Mutations in an antibody Fv designed against SpoVG

The target was the bacterial putative septation protein SpoVG.

Target sequence: MEITDVRVRKLTNTGKMRALVSVTLDDAFVVHDIKVIEGEKGLFIAMPSRKASDGIFRDIAHPINTETRNIMQKLILDSYIKSLDEPDDVVTSSKEAEKVEVLV

Starting Fv, numbered sequentially along its heavy and light chains: VH: EVQLVESGGGLVQPGGSLRLSCAASGFNIIYVYIHWVRQAPGKGLEWIGEIDADKGTANVHEKFKDRFTISVDKAKNSAYLQMNSLRAEDTAVYYCTRTYKYVPPYLQRTVWGQGTLVTVSS VL: DIQLTQSPSSLSASVGDRVTITCRASESIIDDGNNYLQWYQQKPGKAPKLLIYAASILQSGVPSRFSGSGSGTDFTLTISSLQPEDFATYYCQQFLSPQTFGQGTKLEIK

Folding the sequences together gives this model.
Amino acid sequence: MEITDVRVRKLTNTGKMRALVSVTLDDAFVVHDIKVIEGEKGLFIAMPSRKASDGIFRDIAHPINTETRNIMQKLILDSYIKSLDEPDDVVTSSKEAEKVEVLV
Amino acid sequence: EVQLVESGGGLVQPGGSLRLSCAASGFNIIYVYIHWVRQAPGKGLEWIGEIDADKGTANVHEKFKDRFTISVDKAKNSAYLQMNSLRAEDTAVYYCTRTYKYVPPYLQRTVWGQGTLVTVSS
Amino acid sequence: DIQLTQSPSSLSASVGDRVTITCRASESIIDDGNNYLQWYQQKPGKAPKLLIYAASILQSGVPSRFSGSGSGTDFTLTISSLQPEDFATYYCQQFLSPQTFGQGTKLEIK
């Protein structure tokens, strides 16, 4: 599995949510509404989620291993930081994205 | 294009004061720390201090605290170094730099200005 | 403050030589598995130029003959085959705490 595009939409409010991100996998699937959040220990990503009937938020889509999660977070955060040095246009990085190898 | 441009350097007499400016373009300073670093002729690099440009909170090295102040003007996207009671040993090229807040080192995008010369001489 | 000590303080070498410069931190500069160390090149009259960040990652536009290694307290900058434009002063820098710089290593033509 390879991340082939990352699109960042910067948020200009004063809240802790800094951006919304869409990630394309293998030029075939897209995951929308990944969030870049400013936490006390630094920036991190949150996967799109929905409140379940028990009141607990549950991810709609997520990486299933730590290596994939770390690579995905690195690529998304790198794209977000690059966007801060550019006009408010969405950053497309599929051709320059670091390959994410899915280990079977 | 990301740039930092220092200005305000020049010749000043001992005991004088000088304010240096660091103008940022191509990014918003509220996302960064702005640092001041100096280099005396033929010497190494010396960190003076930093400012969180969003909060306006400065951290100036103990060596300089009583004479130097760091400030920010968000509206002008600029930071400043106020230097008082200047001495001959303060003669140096003064640089501003930025580092992004909240990022691990492999995502850091450090940028340097070109420097401005301050000469303290009678 | 975290002190950085570079070795050697100066070095004479010839074009084509392999050069190593070391930087030792007075305490570990790792946090969450990441090294807070950068390497700079500075030529007279110019601002420092970033070569290596995160101890080992080559800055864009920097020739592949430059490399960084090490972790924790002991770090090395290597130039695999010196070129005429590589004669400069080199600095390491940490930023886990308030920034500090190594004293510099001057690389001169033999």

All structures and outcomes were computed rather than measured, with each mutation's effect inferred from a prediction of the complex.

Round 1. The mutation heavy F27I replaced a CDR-H1 phenylalanine that only grazed target L84 and D85. Predicted affinity was far lower than for the starting design, which remained the running best. The variant could not be placed reliably on the target. Such light contacts hardly explained the loss, so the ring may have helped to shape its own loop.

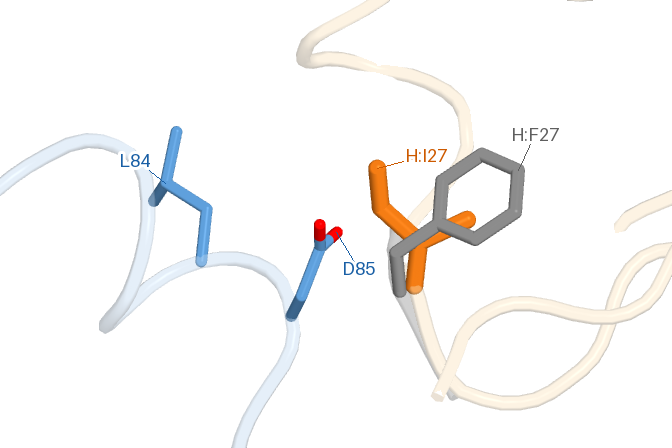
Heavy F27I overlaid on the earlier pose near target L84 and D85, with the old side chain gray, the new one orange and target residues blue. The close-ups each come from a single predicted structure, whose polar contacts are dashed; the discussion ignores those that don't recur across predictions.

Round 2. In CDR-H3, heavy L107Y put tyrosine in place of a leucine that rested against L77 and D78 of the target helix. The mutation was predicted to destabilize the complex severely and was dropped. No dependable binding mode emerged, possibly because the larger, rigid ring could not fit where leucine had lain.

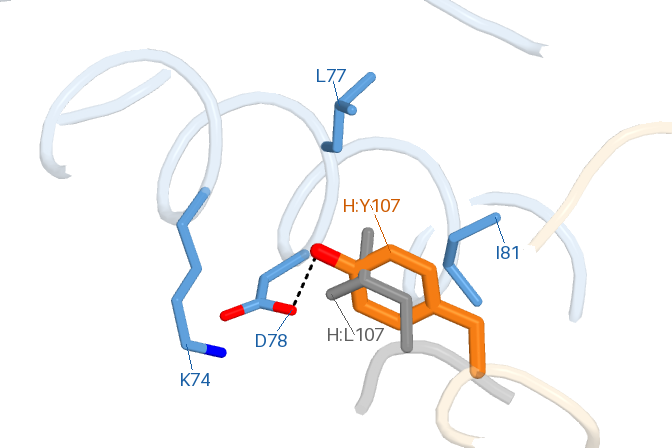
Heavy L107Y beside target K74, L77, D78 and I81.

Round 3. Heavy Y31K/Y102N exchanged two tyrosines. Heavy Y31, in CDR-H1, leaned on target L84, while heavy Y102, in CDR-H3, touched target E38 and G42, hydrogen-bonded to E38 and shared a backbone hydrogen bond with target L43. The pair came out far behind in the prediction, with its placement uncertain. Lysine may have been a poor cover for the nonpolar leucine, but neither mutation was tested alone.

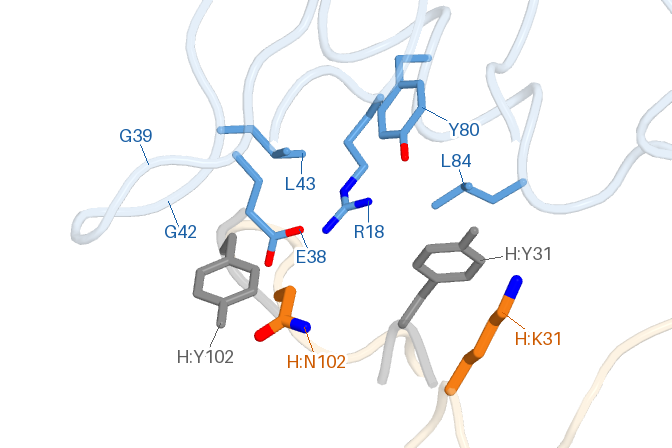
Heavy Y31K/Y102N with target residues including E38, G42, L43 and L84.

Round 4. Heavy Y100L altered a CDR-H3 tyrosine that lay across target I81, L84 and D85 and hydrogen-bonded to D85. Predicted affinity was much lower, and no new contacts could be trusted. Leucine kept the hydrophobic character but lacked the broad ring and its hydroxyl, which probably served the nonpolar and acidic parts of this patch together.

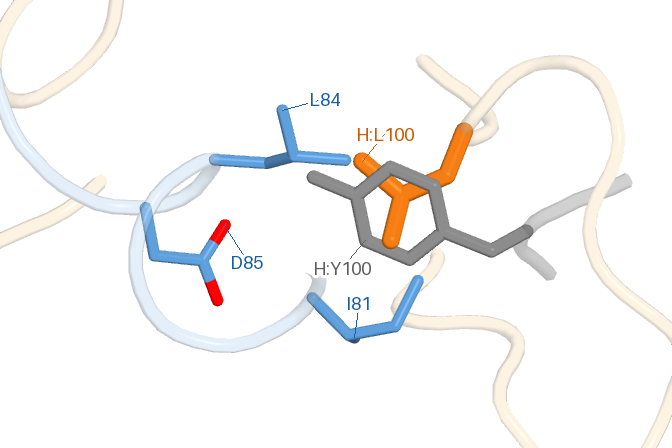
Heavy Y100L against target I81, L84 and D85.

Round 5. Two CDR-H3 positions changed in heavy Y106N/R109Y. The tyrosine had contacted target K74, and the arginine had run along target I81 and K82 and formed a salt bridge with D85. Together the mutations were predicted to destabilize the complex greatly, leaving no credible arrangement. Loss of the salt bridge was a plausible cause, though it could not be separated from loss of the ring at heavy 106.

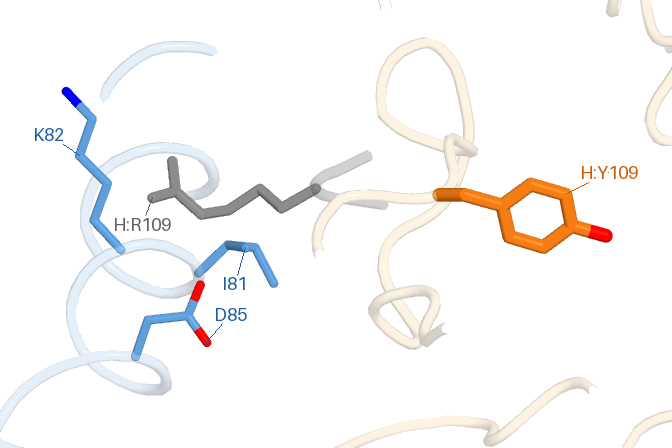
Heavy R109Y superimposed on the earlier pose, with target I81, K82 and D85.

Round 6. Heavy F27V/R109E shrank the residue that brushed target L84 and D85 and reversed the charge of the arginine paired with D85. This variant fell far behind the running best in the prediction and had no well-defined position. Glutamate would be expected to repel target D85, although removing the heavy F27 ring had already been costly in round 1.

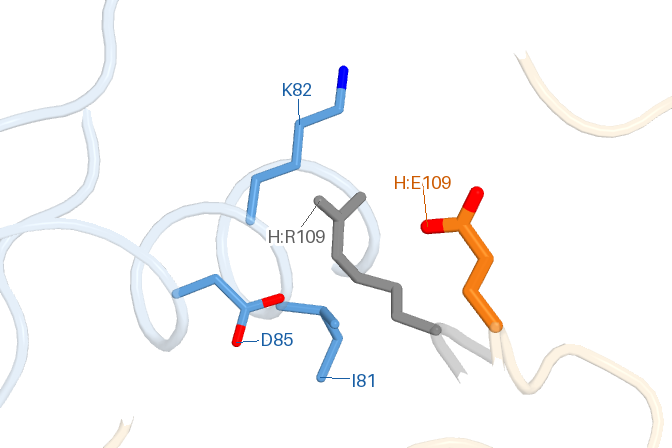
Heavy R109E laid over the earlier pose, near target I81, K82 and D85.

Round 7. At the base of CDR-H3, heavy R98D replaced the other arginine that formed a salt bridge with target D85. Predicted affinity dropped steeply, and the modelled interface became unreliable. The likely reason was that an attraction had given way to two neighbouring negative charges.

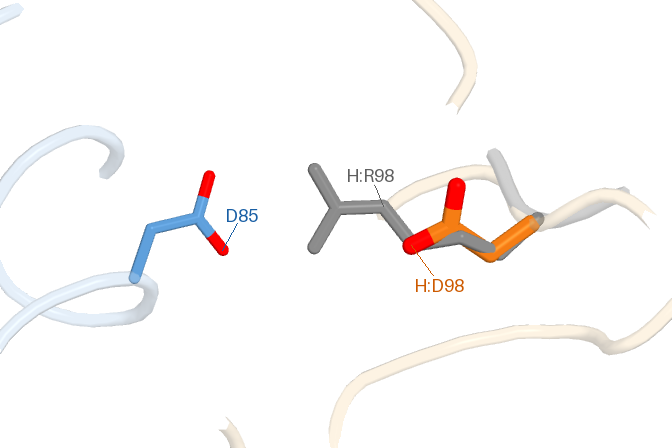
Heavy R98D and target D85, with the variant aligned to the earlier pose.

Round 8. Heavy F27Q/Y102I placed glutamine at the fringe of target L84 and D85, and isoleucine where tyrosine had met target E38, G42 and L43. The prediction put the combination far behind, without a convincing docked structure. Losing the phenylalanine might have been enough, so the effect of isoleucine at heavy 102 remained unknown.

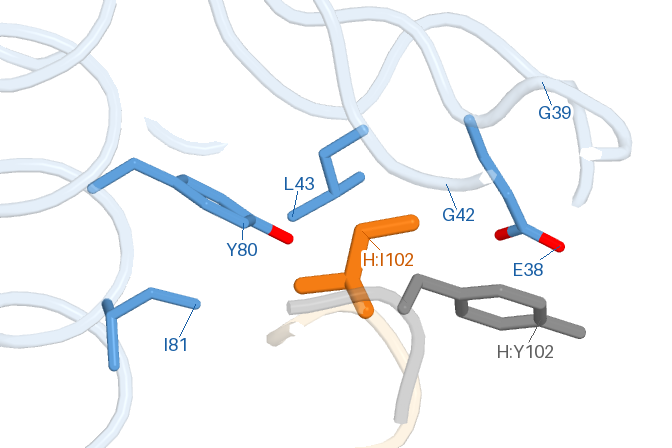
Heavy Y102I overlaid on the earlier pose, with target residues including E38, G42 and L43.

Round 9. Heavy G26K/Y100I changed a CDR-H1 glycine that skimmed target L84, D85 and E86, along with the tyrosine covering target I81, L84 and D85. A large destabilization was predicted, and the new contacts were unresolved. As in round 4, an aliphatic residue may have been unable to stand in for tyrosine, while lysine may also have strained a backbone suited to glycine.

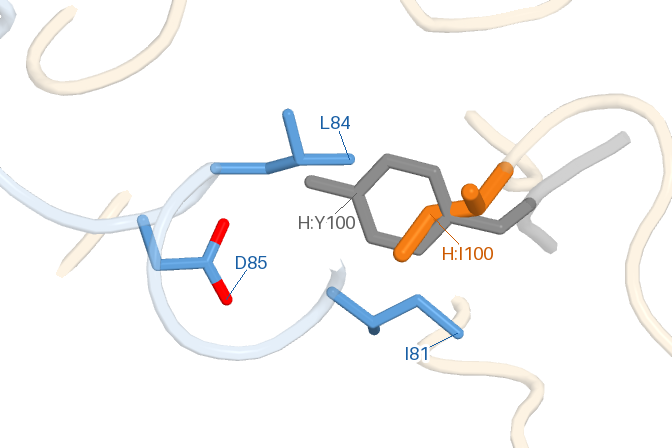
Heavy Y100I next to target I81, L84 and D85.

Round 10. Heavy R98Y substituted a neutral aromatic residue for an arginine paired with target D85. Predicted affinity was far lower, so the starting design remained the running best. No trustworthy complex was obtained. Since tyrosine introduced no negative charge, this result and round 7 together suggested that the arginine itself mattered, probably through its salt bridge.

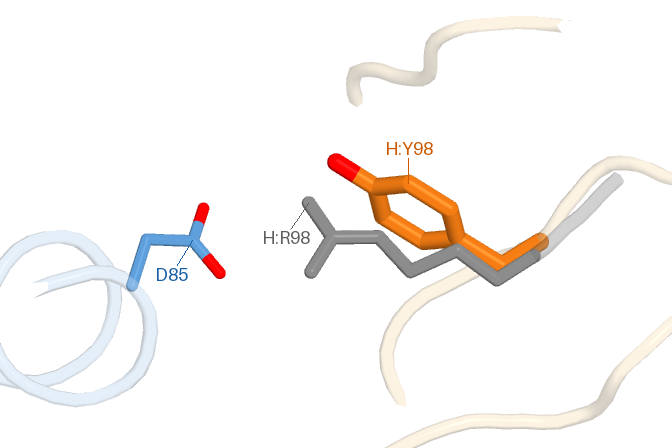
Heavy R98Y superimposed on the earlier pose beside target D85.

Round 11. Heavy Y102G removed the side chain that touched target E38 and G42 and hydrogen-bonded to E38. The mutation was predicted to stabilize the complex, and the variant became the running best. Glycine retained only the backbone hydrogen bond with target L43. The ring was thus dispensable, and a more flexible backbone may have settled more easily against the target strand.

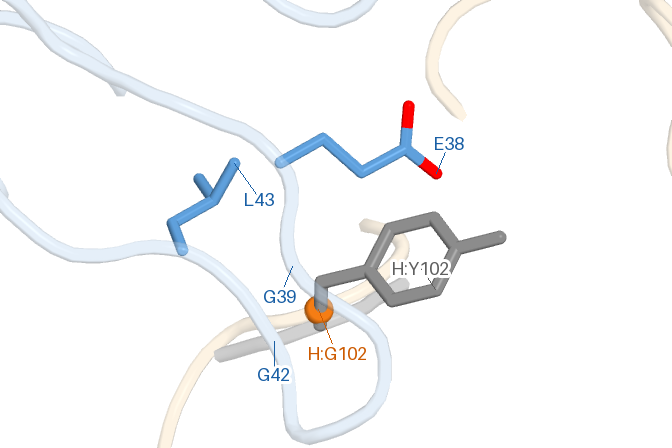
Heavy Y102G alongside target E38, G39, G42 and L43.

Round 12. On the design carrying heavy Y102G, heavy D54E lengthened an acidic CDR-H2 residue that had no persistent target contact. The variant came out behind in the prediction and was not kept. The glutamate formed a salt bridge with target R18 but also approached target E38, whose repulsion may have outweighed the new attraction.

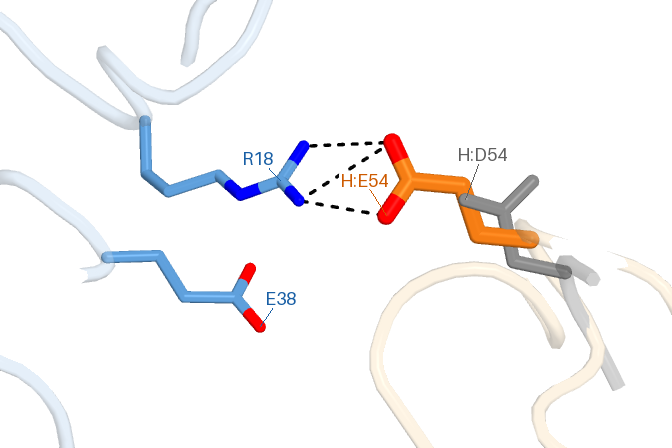
Heavy D54E with target R18 and E38.

Round 13. Heavy V103I/L107Y enlarged two CDR-H3 residues, a valine seated on target I81 and the leucine against target L77 and D78. Predicted affinity was much lower than for the running best, with no reliable geometry to inspect. Heavy L107Y alone had caused a large loss in round 2 and could have accounted for this one, leaving the isoleucine's effect undetermined.

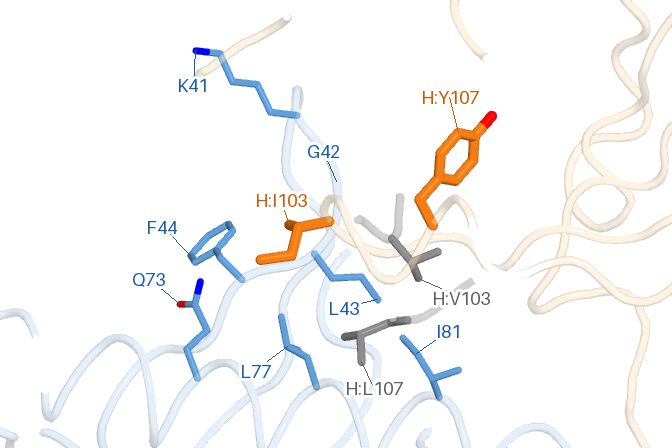
Heavy V103I/L107Y among target residues including L43, F44, L77 and I81.

Round 14. Heavy F27D/Y100L replaced both the phenylalanine bordering target L84 and D85 and the tyrosine hydrogen-bonded to D85. The pair was predicted to destabilize the complex sharply, and its orientation on the target was uncertain. This agreed with the result for heavy Y100L alone, although an aspartate near the acidic end of the helix may have added a penalty.

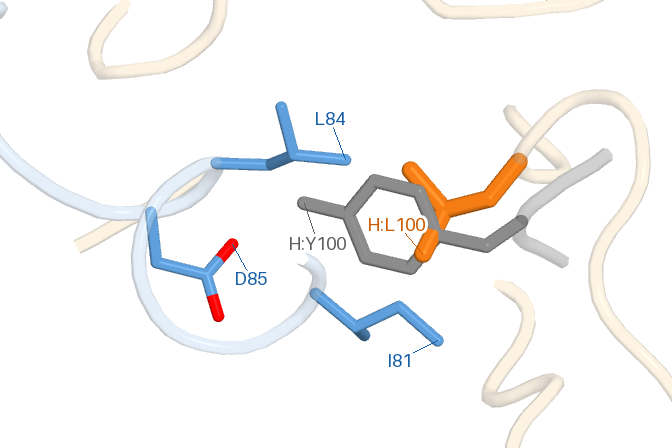
Heavy Y100L near target I81, L84 and D85.

Round 15. In CDR-H3, heavy K101L/L107D removed a lysine close to the likewise positive target R18 and made the residue against target L77 and D78 acidic. The variant finished far behind in the prediction and yielded no dependable contacts. Aspartate plausibly gave up hydrophobic packing and repelled target D78, but the two mutations' shares could not be distinguished.

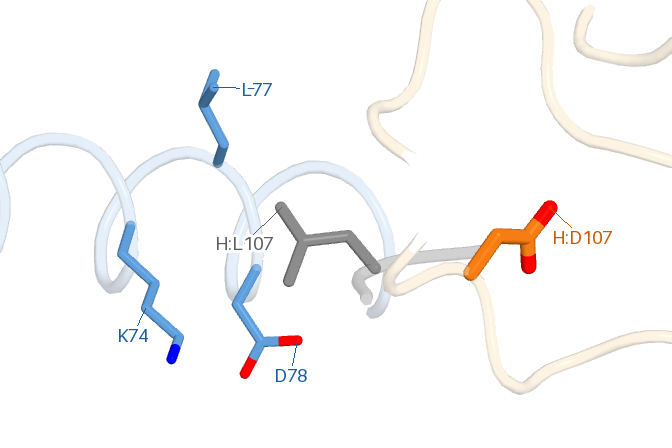
Heavy L107D laid over the earlier pose, with target K74, L77 and D78.

Round 16. Heavy F27K/K101W introduced lysine at the margin of target L84 and D85, and tryptophan in place of the lysine near target R18. Far lower affinity was predicted, and the Fv could not be positioned with confidence. Loss of the heavy F27 ring was again a possible cause, as was the added bulk or missing charge at heavy 101.

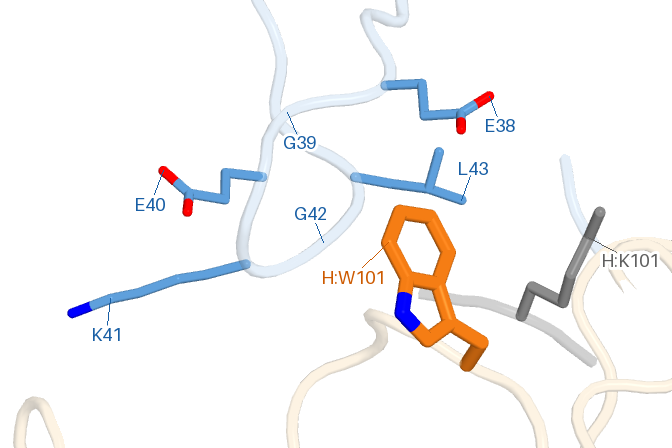
Heavy K101W beside the target segment from E38 to L43.

Round 17. Light P98G replaced a CDR-L3 proline that made no lasting contact with the target. Predicted affinity was higher, and the mutation joined heavy Y102G in the running best. Glycine made no lasting contact either, so the contacts did not explain the gain. A looser light-chain loop may have let neighbouring loops adjust.

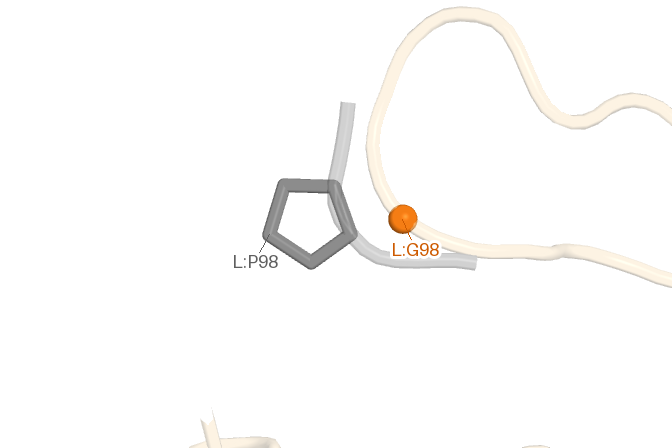
Light P98G, with no target residue near enough to be drawn.

Round 18. Heavy V32A/K101R trimmed a CDR-H1 valine with no consistent target contact and exchanged a lysine that, in the running best, only brushed target L43. The pair came out ahead in the prediction and was kept. Alanine made no steady contact, whereas arginine lay against target E38 and formed a salt bridge with it, despite the nearby positive target R18. Elsewhere, heavy Y31 gained a hydrogen bond to target D88, and heavy L107 gained contact with target I81. The salt bridge offered a likely explanation, but alanine may also have let the loops shift, and neither mutation was isolated.

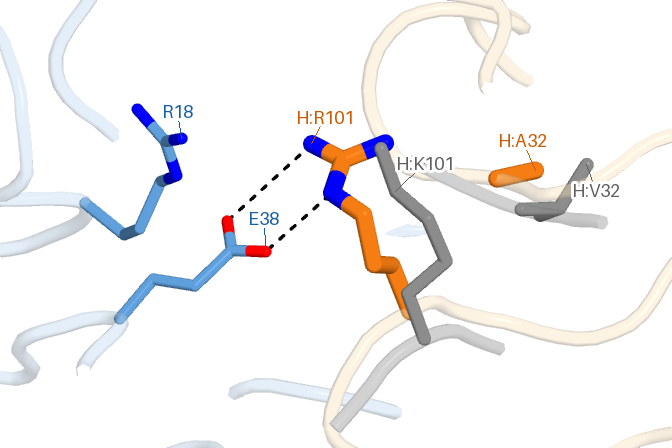
Heavy V32A/K101R with target R18 and E38.

The best design overall combined heavy V32A/K101R/Y102G with light P98G. Its predicted affinity was far higher than that of the starting design, although confidence in the modelled interface was only moderate.

Final Fv sequence: VH: EVQLVESGGGLVQPGGSLRLSCAASGFNIIYAYIHWVRQAPGKGLEWIGEIDADKGTANVHEKFKDRFTISVDKAKNSAYLQMNSLRAEDTAVYYCTRTYRGVPPYLQRTVWGQGTLVTVSS VL: DIQLTQSPSSLSASVGDRVTITCRASESIIDDGNNYLQWYQQKPGKAPKLLIYAASILQSGVPSRFSGSGSGTDFTLTISSLQPEDFATYYCQQFLSGQTFGQGTKLEIK

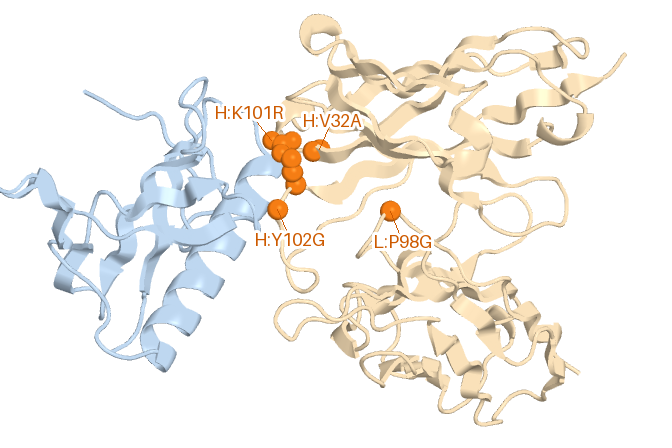
The whole final complex, with the target pale blue, the binder pale orange and the side chains that differ from the start as orange spheres.

The predictions favored a binder that gripped the target helix from K74 to D85, mainly through heavy CDR-H3. Target D85 received salt bridges from heavy R98 and R109 and a hydrogen bond from heavy Y100, whose ring also covered target I81 and L84. Single mutations supported keeping arginine at heavy 98, tyrosine at heavy 100, leucine at heavy 107 and, despite its slight contact, phenylalanine at heavy 27. The case for heavy R109, the small hydrophobic V103 and the aromatic Y31 and Y106 rested on modelled contacts and paired mutations.

Beside the helix, the predictions favored glycine at heavy 102, bonded through its backbone to target L43, and arginine at heavy 101 facing target E38, the latter tested only with alanine at heavy 32. Glycine was also preferred to proline at light 98, without direct target contact. They disfavored acidic or neutral replacements for the arginines around target D85, aliphatic residues at heavy 100, a bulky ring at heavy 107, and a longer acid at heavy 54, which reached target R18 but also came close to E38.